The target is a NERD domain-containing protein from Streptomyces. Its binding site is an extended surface of β-strands, with backbone groups available for pairing, bordered by helices and loops that carry both hydrophobic and charged side chains.

Target sequence: MPIGTTHLLVAELRGDLLVPWGPIQNGQAPEQAAQNVLLGTPSGVPVFRRVAVDWVQMRRRQIFTHVVATKPLTRADTAPLTYRDGRADLCVLPTARATLALPAPARARVRAGLKALADGEMAYLEAGIVSRTESTRPSG

Starting minibinder, 63 residues: MRLTPAQREYRRYERRRGRLLREAMREAGLSPGGPWELAYVEVLALIPPDMTPEEAARAMLEA

Predicted structure:
Amino acid sequence: MPIGTTHLLVAELRGDLLVPWGPIQNGQAPEQAAQNVLLGTPSGVPVFRRVAVDWVQMRRRQIFTHVVATKPLTRADTAPLTYRDGRADLCVLPTARATLALPAPARARVRAGLKALADGEMAYLEAGIVSRTESTRPSG
Amino acid sequence: MRLTPAQREYRRYERRRGRLLREAMREAGLSPGGPWELAYVEVLALIPPDMTPEEAARAMLEA
């Protein structure tokens, strides 16, 4: 099943598209933190696995953005969902269209994350450039 | 050092997002700007076209 036939749930804030995101608190795994991003279901959004991490070195701090994929959602699954920041609205876009419309850093993480998901890998990025990948499959 | 113009624009964008992160942390009662690291999660919520849940799960796992 080609990823190009899928859709992606994105958030829109003041005309800008973004991948739904939230902070990771001390002691949380990224998969746990993902549960605080998309709200509105009793059992939470079904997490599949982490697919990427992007590292950005700032002047005095490091920023890590972990990308966590859900298990497939139906359109009905998205109906009750809201985004943690109530100022933004969720919408569903074809994956190819969403990827083109996202800001370059988010686009880079989504592309790397989708490829890693498809290939059974985990992608490591530095400022949006894949520096290495790691198999999550026992294939070799 | 060694950043391309595109990498500098990437960092400027992420700095703006960091400000939004600090705001979200304050709303949650957390101290923003820990001493060395900021971490966040982005959620890839994929919605396959009209297909059974089994077909969608298989496609996600086989891709």
């Amino acid at each position: 099943m080609p990823i190009g036939t899928t859709h992606l749930l994105v958030a829109e804030l003041r005309g800008d598209l973004l991948v739904p995101w939230g902070p990771i608190q001390n002691g949380q795994a990224p998969e746990q933190a993902a549960q605080n991003v998309l709200l509105g279901t009793p059992s939470g959004v079904p997490v599949f696995r982490r697919v990427a991490v992007d590292w950005v070195q700032m002047r005095r701090r490091q920023i890590f953005t972990h990308v966590v994929a859900t298990k497939p959602l139906t359109r009905a699954d998205t109906a009750p969902l809201t985004y943690r920041d109530g100022r933004a609205d969720l919408c569903v876009l074809p994956t190819a269209r969403a990827t083109l419309a996202l800001p370059a850093p988010a686009r880079a993480r989504v592309r790397a994350g989708l490829k890693a998901l498809a290939d059974g890998e985990m992608a490591y990025l530095e400022a949006g450039i894949v520096s290495r990948t790691e198999s999550t499959r026992p294939s070799g | 050092m060694r950043l391309t113009p595109a990498q500098r624009e990437y960092r400027r964008y992420e700095r703006r997002r960091g400000r939004l992160l600090r705001e979200a942390m304050r709303e949650a009662g957390l101290s923003p700007g820990g001493p060395w690291e900021l971490a966040y999660v982005e959620v890839l919520a994929l919605i396959p076209p009209d297909m059974t849940p089994e077909e969608a799960a298989r496609a996600m796992l086989e891709a």

Binder residues 37 to 47 form a strand that pairs with the target's backbone, while the binder's first helix rests alongside. Every structure and every effect on binding described here is a computer prediction, not a measurement. Each round is compared with the parent, the best design up to that point, and its mutations carry forward only if it comes out ahead.

## Round 1: Arg17 and Ala45

Leucine in place of the binder's Arg17, with isoleucine in place of Ala45, leaves the prediction about level. In the helix, Leu17 still touches target Trp21 but gives up a hydrogen bond to Thr65, along with a like-charge approach to Arg109. In the strand, Ile45 reaches target Leu38 and Leu73, while binder Ile47 loses its contact with Leu73. These exchanges may simply cancel.

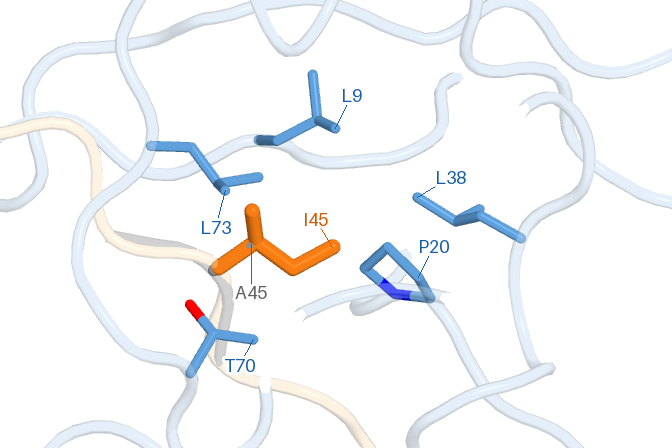
Isoleucine (orange) in place of Ala45 (gray), with target residues including Leu9, Leu38 and Leu73 in blue. Only one of the repeated predictions is pictured each time, with dashes for its possible hydrogen bonds; a bond that most other predictions lack is treated as absent in the text.

## Round 2: Glu37

Tyrosine in place of Glu37, at the start of the binder's strand, makes no clear predicted difference. The ring lies against target Gln62 as well as the original partner, Phe64, but binder Arg17 and Leu44 lose hydrogen bonds. More local contact need not improve the whole interface.

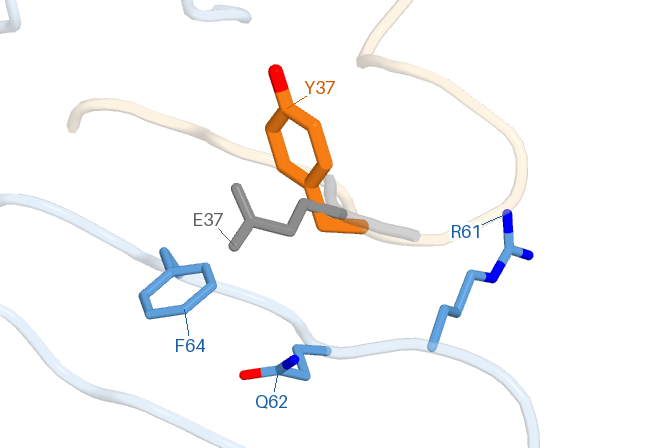
Tyrosine in place of Glu37, beside target Arg61, Gln62 and Phe64.

## Round 3: Tyr13

With methionine in place of Tyr13 in the binder's first helix, the prediction is essentially unchanged. Either side chain covers target Pro103 and Pro105, suggesting that this nonpolar patch does not require an aromatic ring.

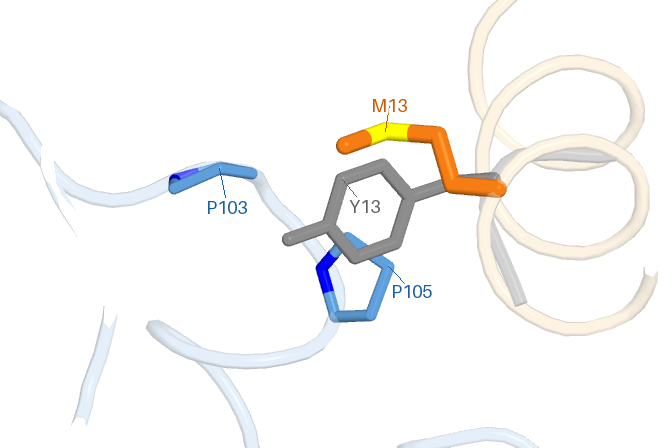
Methionine in place of Tyr13, with target Pro103 and Pro105.

## Round 4: Tyr40

Arginine in place of the binder's Tyr40 comes out about even in the prediction. This strand position keeps its contact with target Trp21 and trades Ile63 for a hydrogen bond to Thr65. It also brings positive charge near target Arg109, which may offset the new bond.

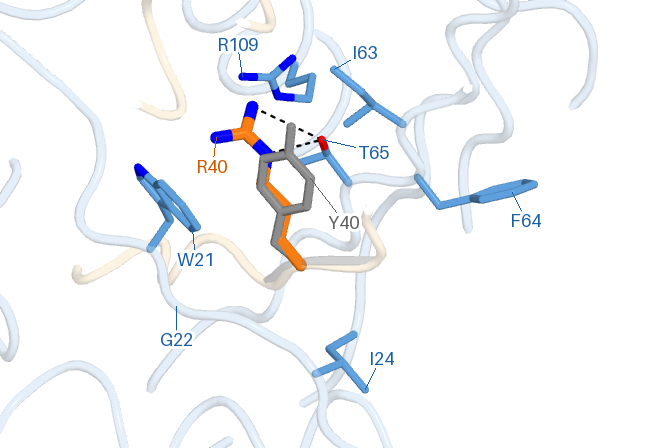
Arginine in place of Tyr40, among target Trp21, Ile63, Thr65 and Arg109.

## Round 5: Arg17

Aspartate in place of the binder's Arg17 brings neither a predicted gain nor a loss. As with leucine, contact with target Trp21 survives, while the bond to Thr65 and the like-charge approach to Arg109 disappear. The position seems tolerant, and the starting design remains the parent.

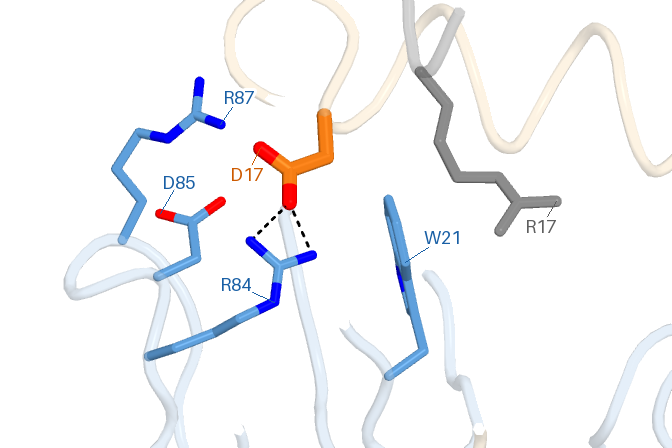
Aspartate in place of Arg17, with the old binder overlaid on the new pose near target Trp21, Arg84, Asp85 and Arg87.

## Round 6: Tyr40 and Pro53

Leucine in place of the binder's Tyr40, together with valine in place of Pro53, gives a predicted gain. Leu40 stays against target Trp21 and touches Thr65 instead of Ile63. In the second helix, where proline has no steady target contact, Val53 meets target Phe48, Lys71, Pro72 and Leu117. This largely nonpolar patch plausibly suits valine, but neither mutation can be credited alone. Both enter the new parent.

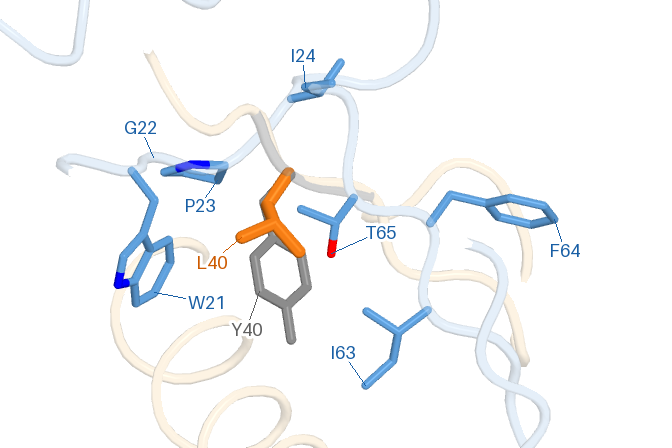
Leucine in place of Tyr40, near target Trp21, Ile63 and Thr65.

## Round 7: Glu14

Leucine in place of Glu14, in the binder's first helix, causes a large predicted loss. The parent's glutamate lies against target Val56 and Pro105 and forms a salt bridge with Arg109. The variant cannot be placed reliably on the target, so its contacts are unknown, but removal of that charge pair is a likely cause.

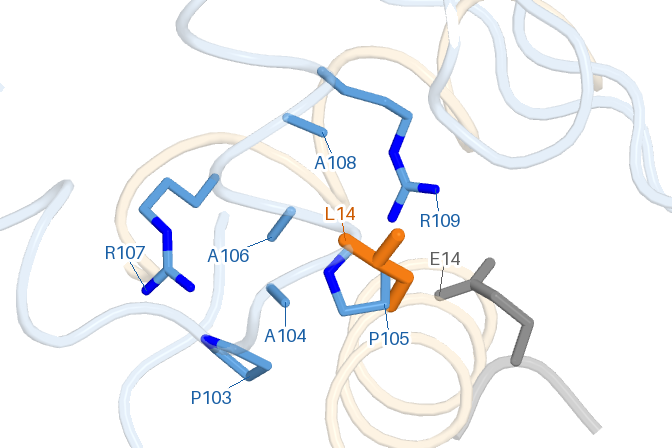
Leucine in place of Glu14, overlaid on the parent's pose near target Pro105 and Arg109.

## Round 8: Ala39

With tryptophan in place of Ala39, the binder falls far behind in the prediction. This strand alanine sits against target Ile24 and pairs with its backbone, whereas the variant has no dependable bound arrangement. Probably the bulky indole cannot fit while the strands stay paired.

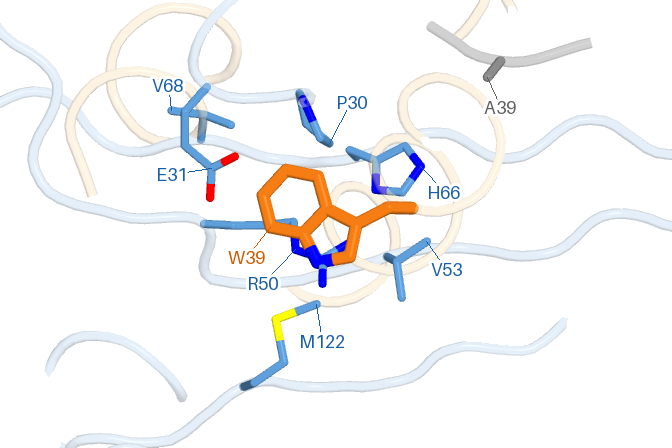
Tryptophan in place of Ala39, overlaid on the parent's pose among target Pro30, Val53, His66 and Val68.

## Round 9: Glu37 and Ala45

Tyrosine in place of the binder's Glu37, combined with leucine in place of Ala45, produces a predicted loss. Tyr37 retains contact with target Phe64, and Leu45 extends beyond target Leu9 to Thr70 and Leu73. However, binder Leu46 and Pro49 lose contacts. Extra bulk may displace this end of the strand, although the two mutations are not separated in this parent.

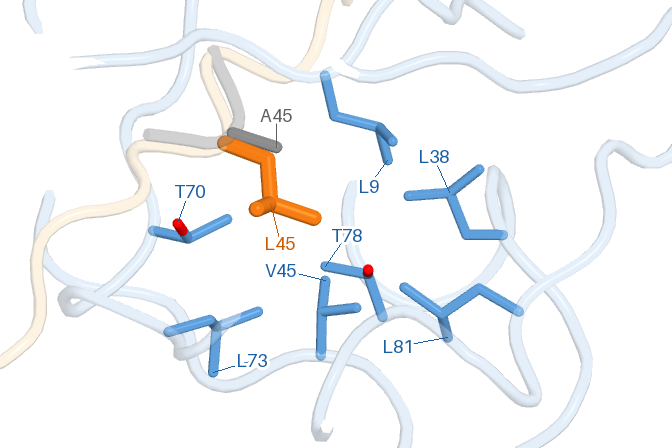
Leucine in place of Ala45, with target Leu9, Thr70 and Leu73.

## Round 10: Leu38

Alanine in place of the binder's Leu38 comes out behind in the prediction. Backbone pairing with target Gln62 and Phe64 persists, but the methyl group no longer reaches Ile63, and binder Tyr10 loses hydrogen bonds. Leucine may help seat the helix as well as the strand.

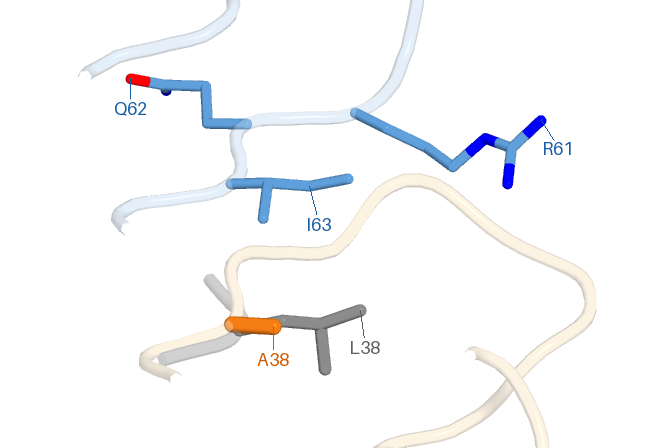
Alanine in place of binder Leu38, beside target Arg61, Gln62 and Ile63.

## Round 11: Glu42

A predicted loss follows from arginine in place of Glu42, midway along the binder's strand. The backbone stays paired, but the salt bridge with target Arg109 becomes a meeting of positive charges. Binder Glu14 also loses its bridge to that arginine, supporting the inference that this region prefers acidic partners.

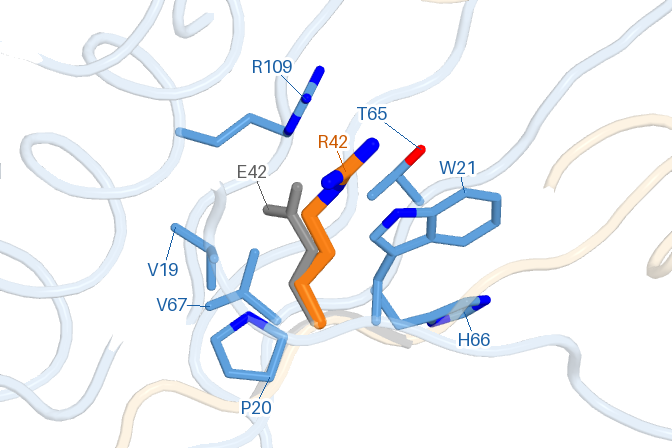
Arginine in place of Glu42, near target Val19, Trp21, Thr65 and Arg109.

## Round 12: Leu38

Glutamine in place of the binder's Leu38 registers a predicted loss. Contact with target Ile63 disappears, as does backbone pairing with Gln62. Taken with the alanine result, this suggests that the position needs both size and hydrophobic character.

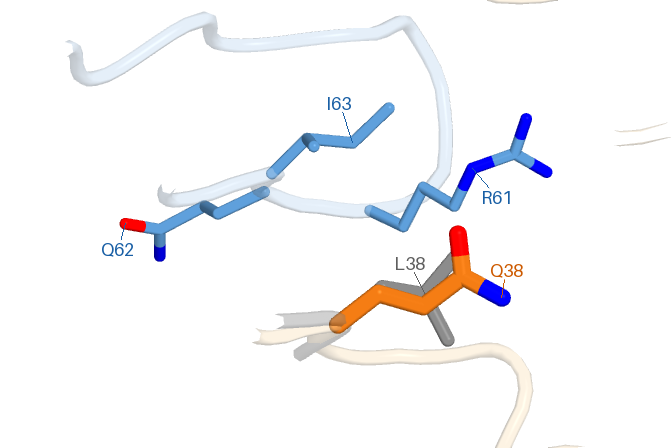
Glutamine in place of binder Leu38, beside target Arg61, Gln62 and Ile63.

## Round 13: Val43

Tryptophan in place of Val43 puts the binder far behind in the prediction. Valine pairs with the backbone of target Pro20 and nestles against Ala34 and Val37 on a target helix. No trustworthy complex emerges for the variant, most likely because that space is too small for tryptophan.

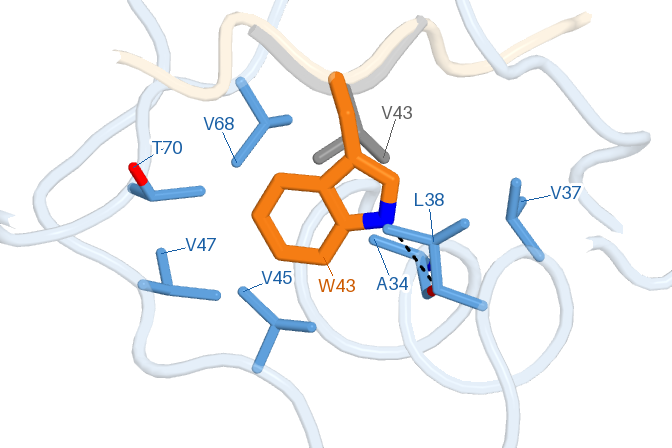
Tryptophan in place of Val43, overlaid on the parent's pose among target Ala34, Val37 and Val68.

## Round 14: Trp36

Leucine in place of Trp36, in the loop before the binder's strand, leads to a predicted loss. The backbone bond to target Gln62 remains, but contact with Arg60 is gone. A flat aromatic ring makes a good surface for arginine, and leucine may be a poor substitute.

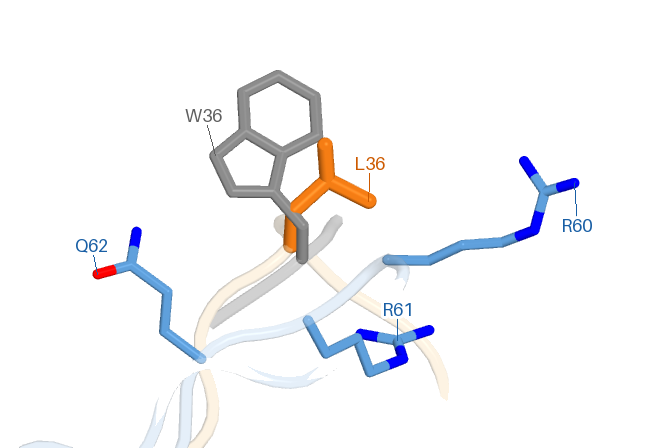
Leucine in place of Trp36, with target Arg60, Arg61 and Gln62.

## Round 15: Leu40 and Val53

Given phenylalanine in place of Leu40 and proline in place of Val53, the binder comes out behind in the prediction. Phe40 adds contact with target Ile63. Pro53 still meets target Phe48, Pro72 and Leu117 but misses Lys71, and binder Pro49 leaves target Gly4 and Thr6. This roughly reverses round 6, again without showing which position matters more.

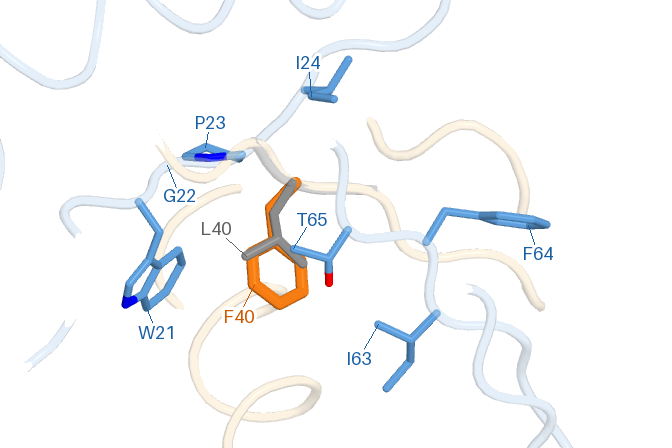
Phenylalanine in place of Leu40, near target Trp21, Ile63 and Thr65.

## Round 16: Leu40

Glutamine in place of the binder's Leu40 yields a predicted gain and is carried forward. It gives up contact with target Trp21 but hydrogen-bonds to Thr65, which leucine only touches. Binder Ser31 also gains backbone pairing with target Asn26. Arginine bonds to the same threonine in round 4 without benefit, so glutamine's advantage may lie in doing so with no positive charge near target Arg109.

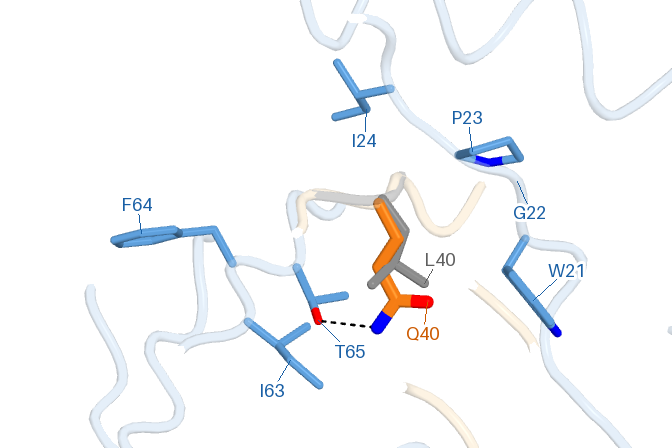
Glutamine in place of Leu40, near target Trp21, Phe64 and Thr65.

## Round 17: Arg22 and Glu42

Glutamate in place of the binder's Arg22, with phenylalanine in place of Glu42, results in a predicted loss. In the helix, Glu22 turns a like-charge approach to target Arg61 into a salt bridge. Phe42 adds contacts with target Trp21 and Val67 but forfeits the bridge to Arg109. That sacrifice may dominate, consistent with round 11, though neither mutation is tested alone.

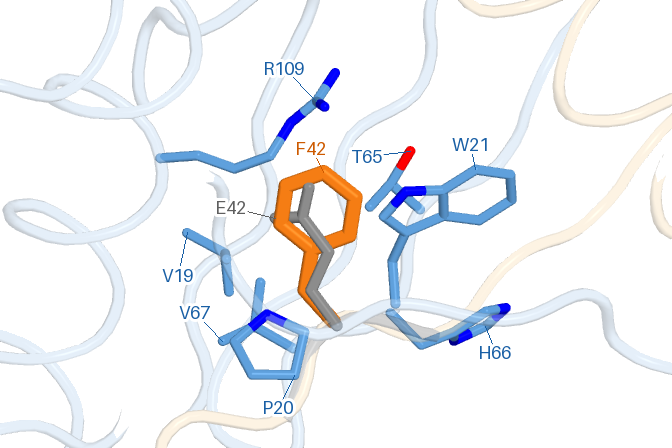
Phenylalanine in place of Glu42, among target Trp21, Val67 and Arg109.

## Round 18: Tyr10 and Glu42

Aspartate in place of Tyr10 and serine in place of Glu42 leave the binder behind in the prediction. In the helix, Tyr10 hydrogen-bonds to target Asp54, Arg109 and the Gly128 backbone, whereas aspartate finds no lasting partner. Ser42 keeps only its backbone pairing, losing the salt bridge. The binder shifts on the target, and either mutation or both could be responsible.

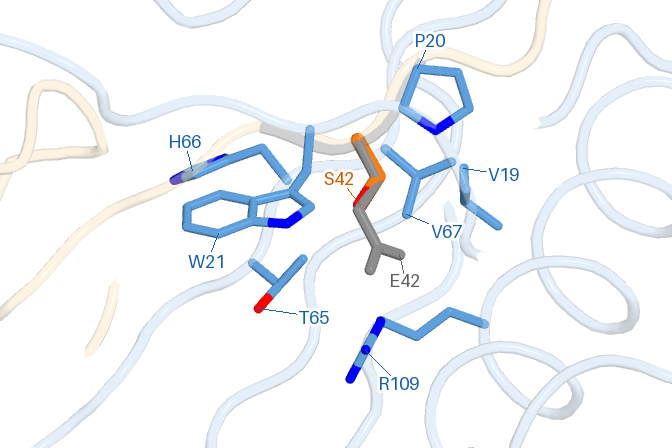
Serine in place of Glu42, with target Val19, Thr65 and Arg109.

## Round 19: Tyr13

Isoleucine in place of the binder's Tyr13 comes out ahead in the prediction and is kept. It touches target Pro105 but no longer Pro103. Elsewhere, binder Leu38 regains target Ile63 and the Leu46 backbone bonds to target Thr70, while binder Tyr10 loses its bond to target Arg109. The local contacts do not explain the gain, though a subtle reseating of the binder might.

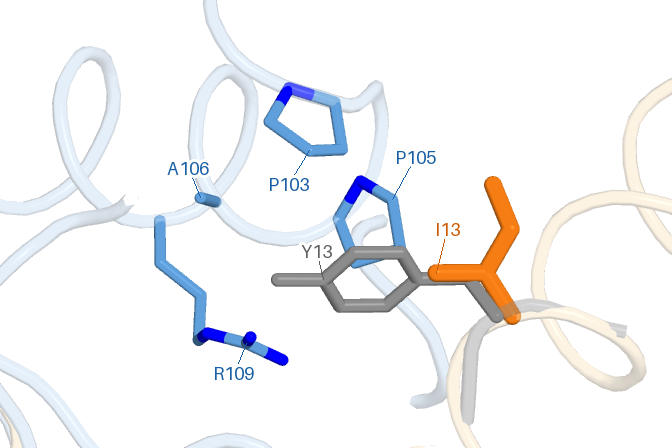
Isoleucine in place of Tyr13, near target Pro103, Pro105, Ala106 and Arg109.

## What the predictions favor

The best design is that of round 19, with isoleucine in place of Tyr13, glutamine in place of Tyr40 and valine in place of Pro53. It shows a large predicted gain over the start, and its interface is modelled with confidence.

Final sequence: MRLTPAQREYRRIERRRGRLLREAMREAGLSPGGPWELAQVEVLALIPPDMTVEEAARAMLEA

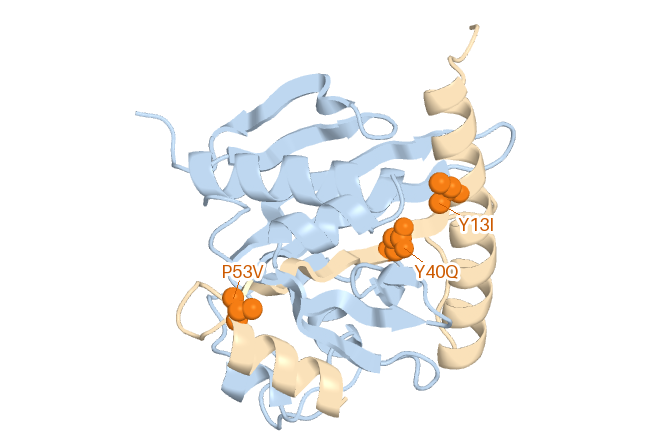
The final complex, with the target pale blue, the binder pale orange and side chains that differ from the start as orange spheres.

The predictions favor a binder built around a strand, residues 37 to 47, paired with the target's backbone. Its side chains are best kept compact at Ala39 and Val43 and substantial and hydrophobic at Leu38, with aromatic Trp36 just before it. Binder Val41, Leu44 and Ile47 also make hydrophobic contacts, although they are untested. Around target Arg109, the preferred arrangement is acidic side chains at binder positions 14 and 42, with a neutral hydrogen-bonding one at 40 for target Thr65. Isoleucine is favored at binder position 13, while Tyr10 and Val53 are supported only by paired mutations, and Val53 has no steady target contact in the final model.

Binder positions 17 and 37 appear tolerant, and enlarging Ala45 shows no predicted benefit in the combinations tried. The changes to avoid are tryptophan at 39 or 43, removal of the negative charge at 14 or 42, a small or polar residue at 38, and leucine at 36.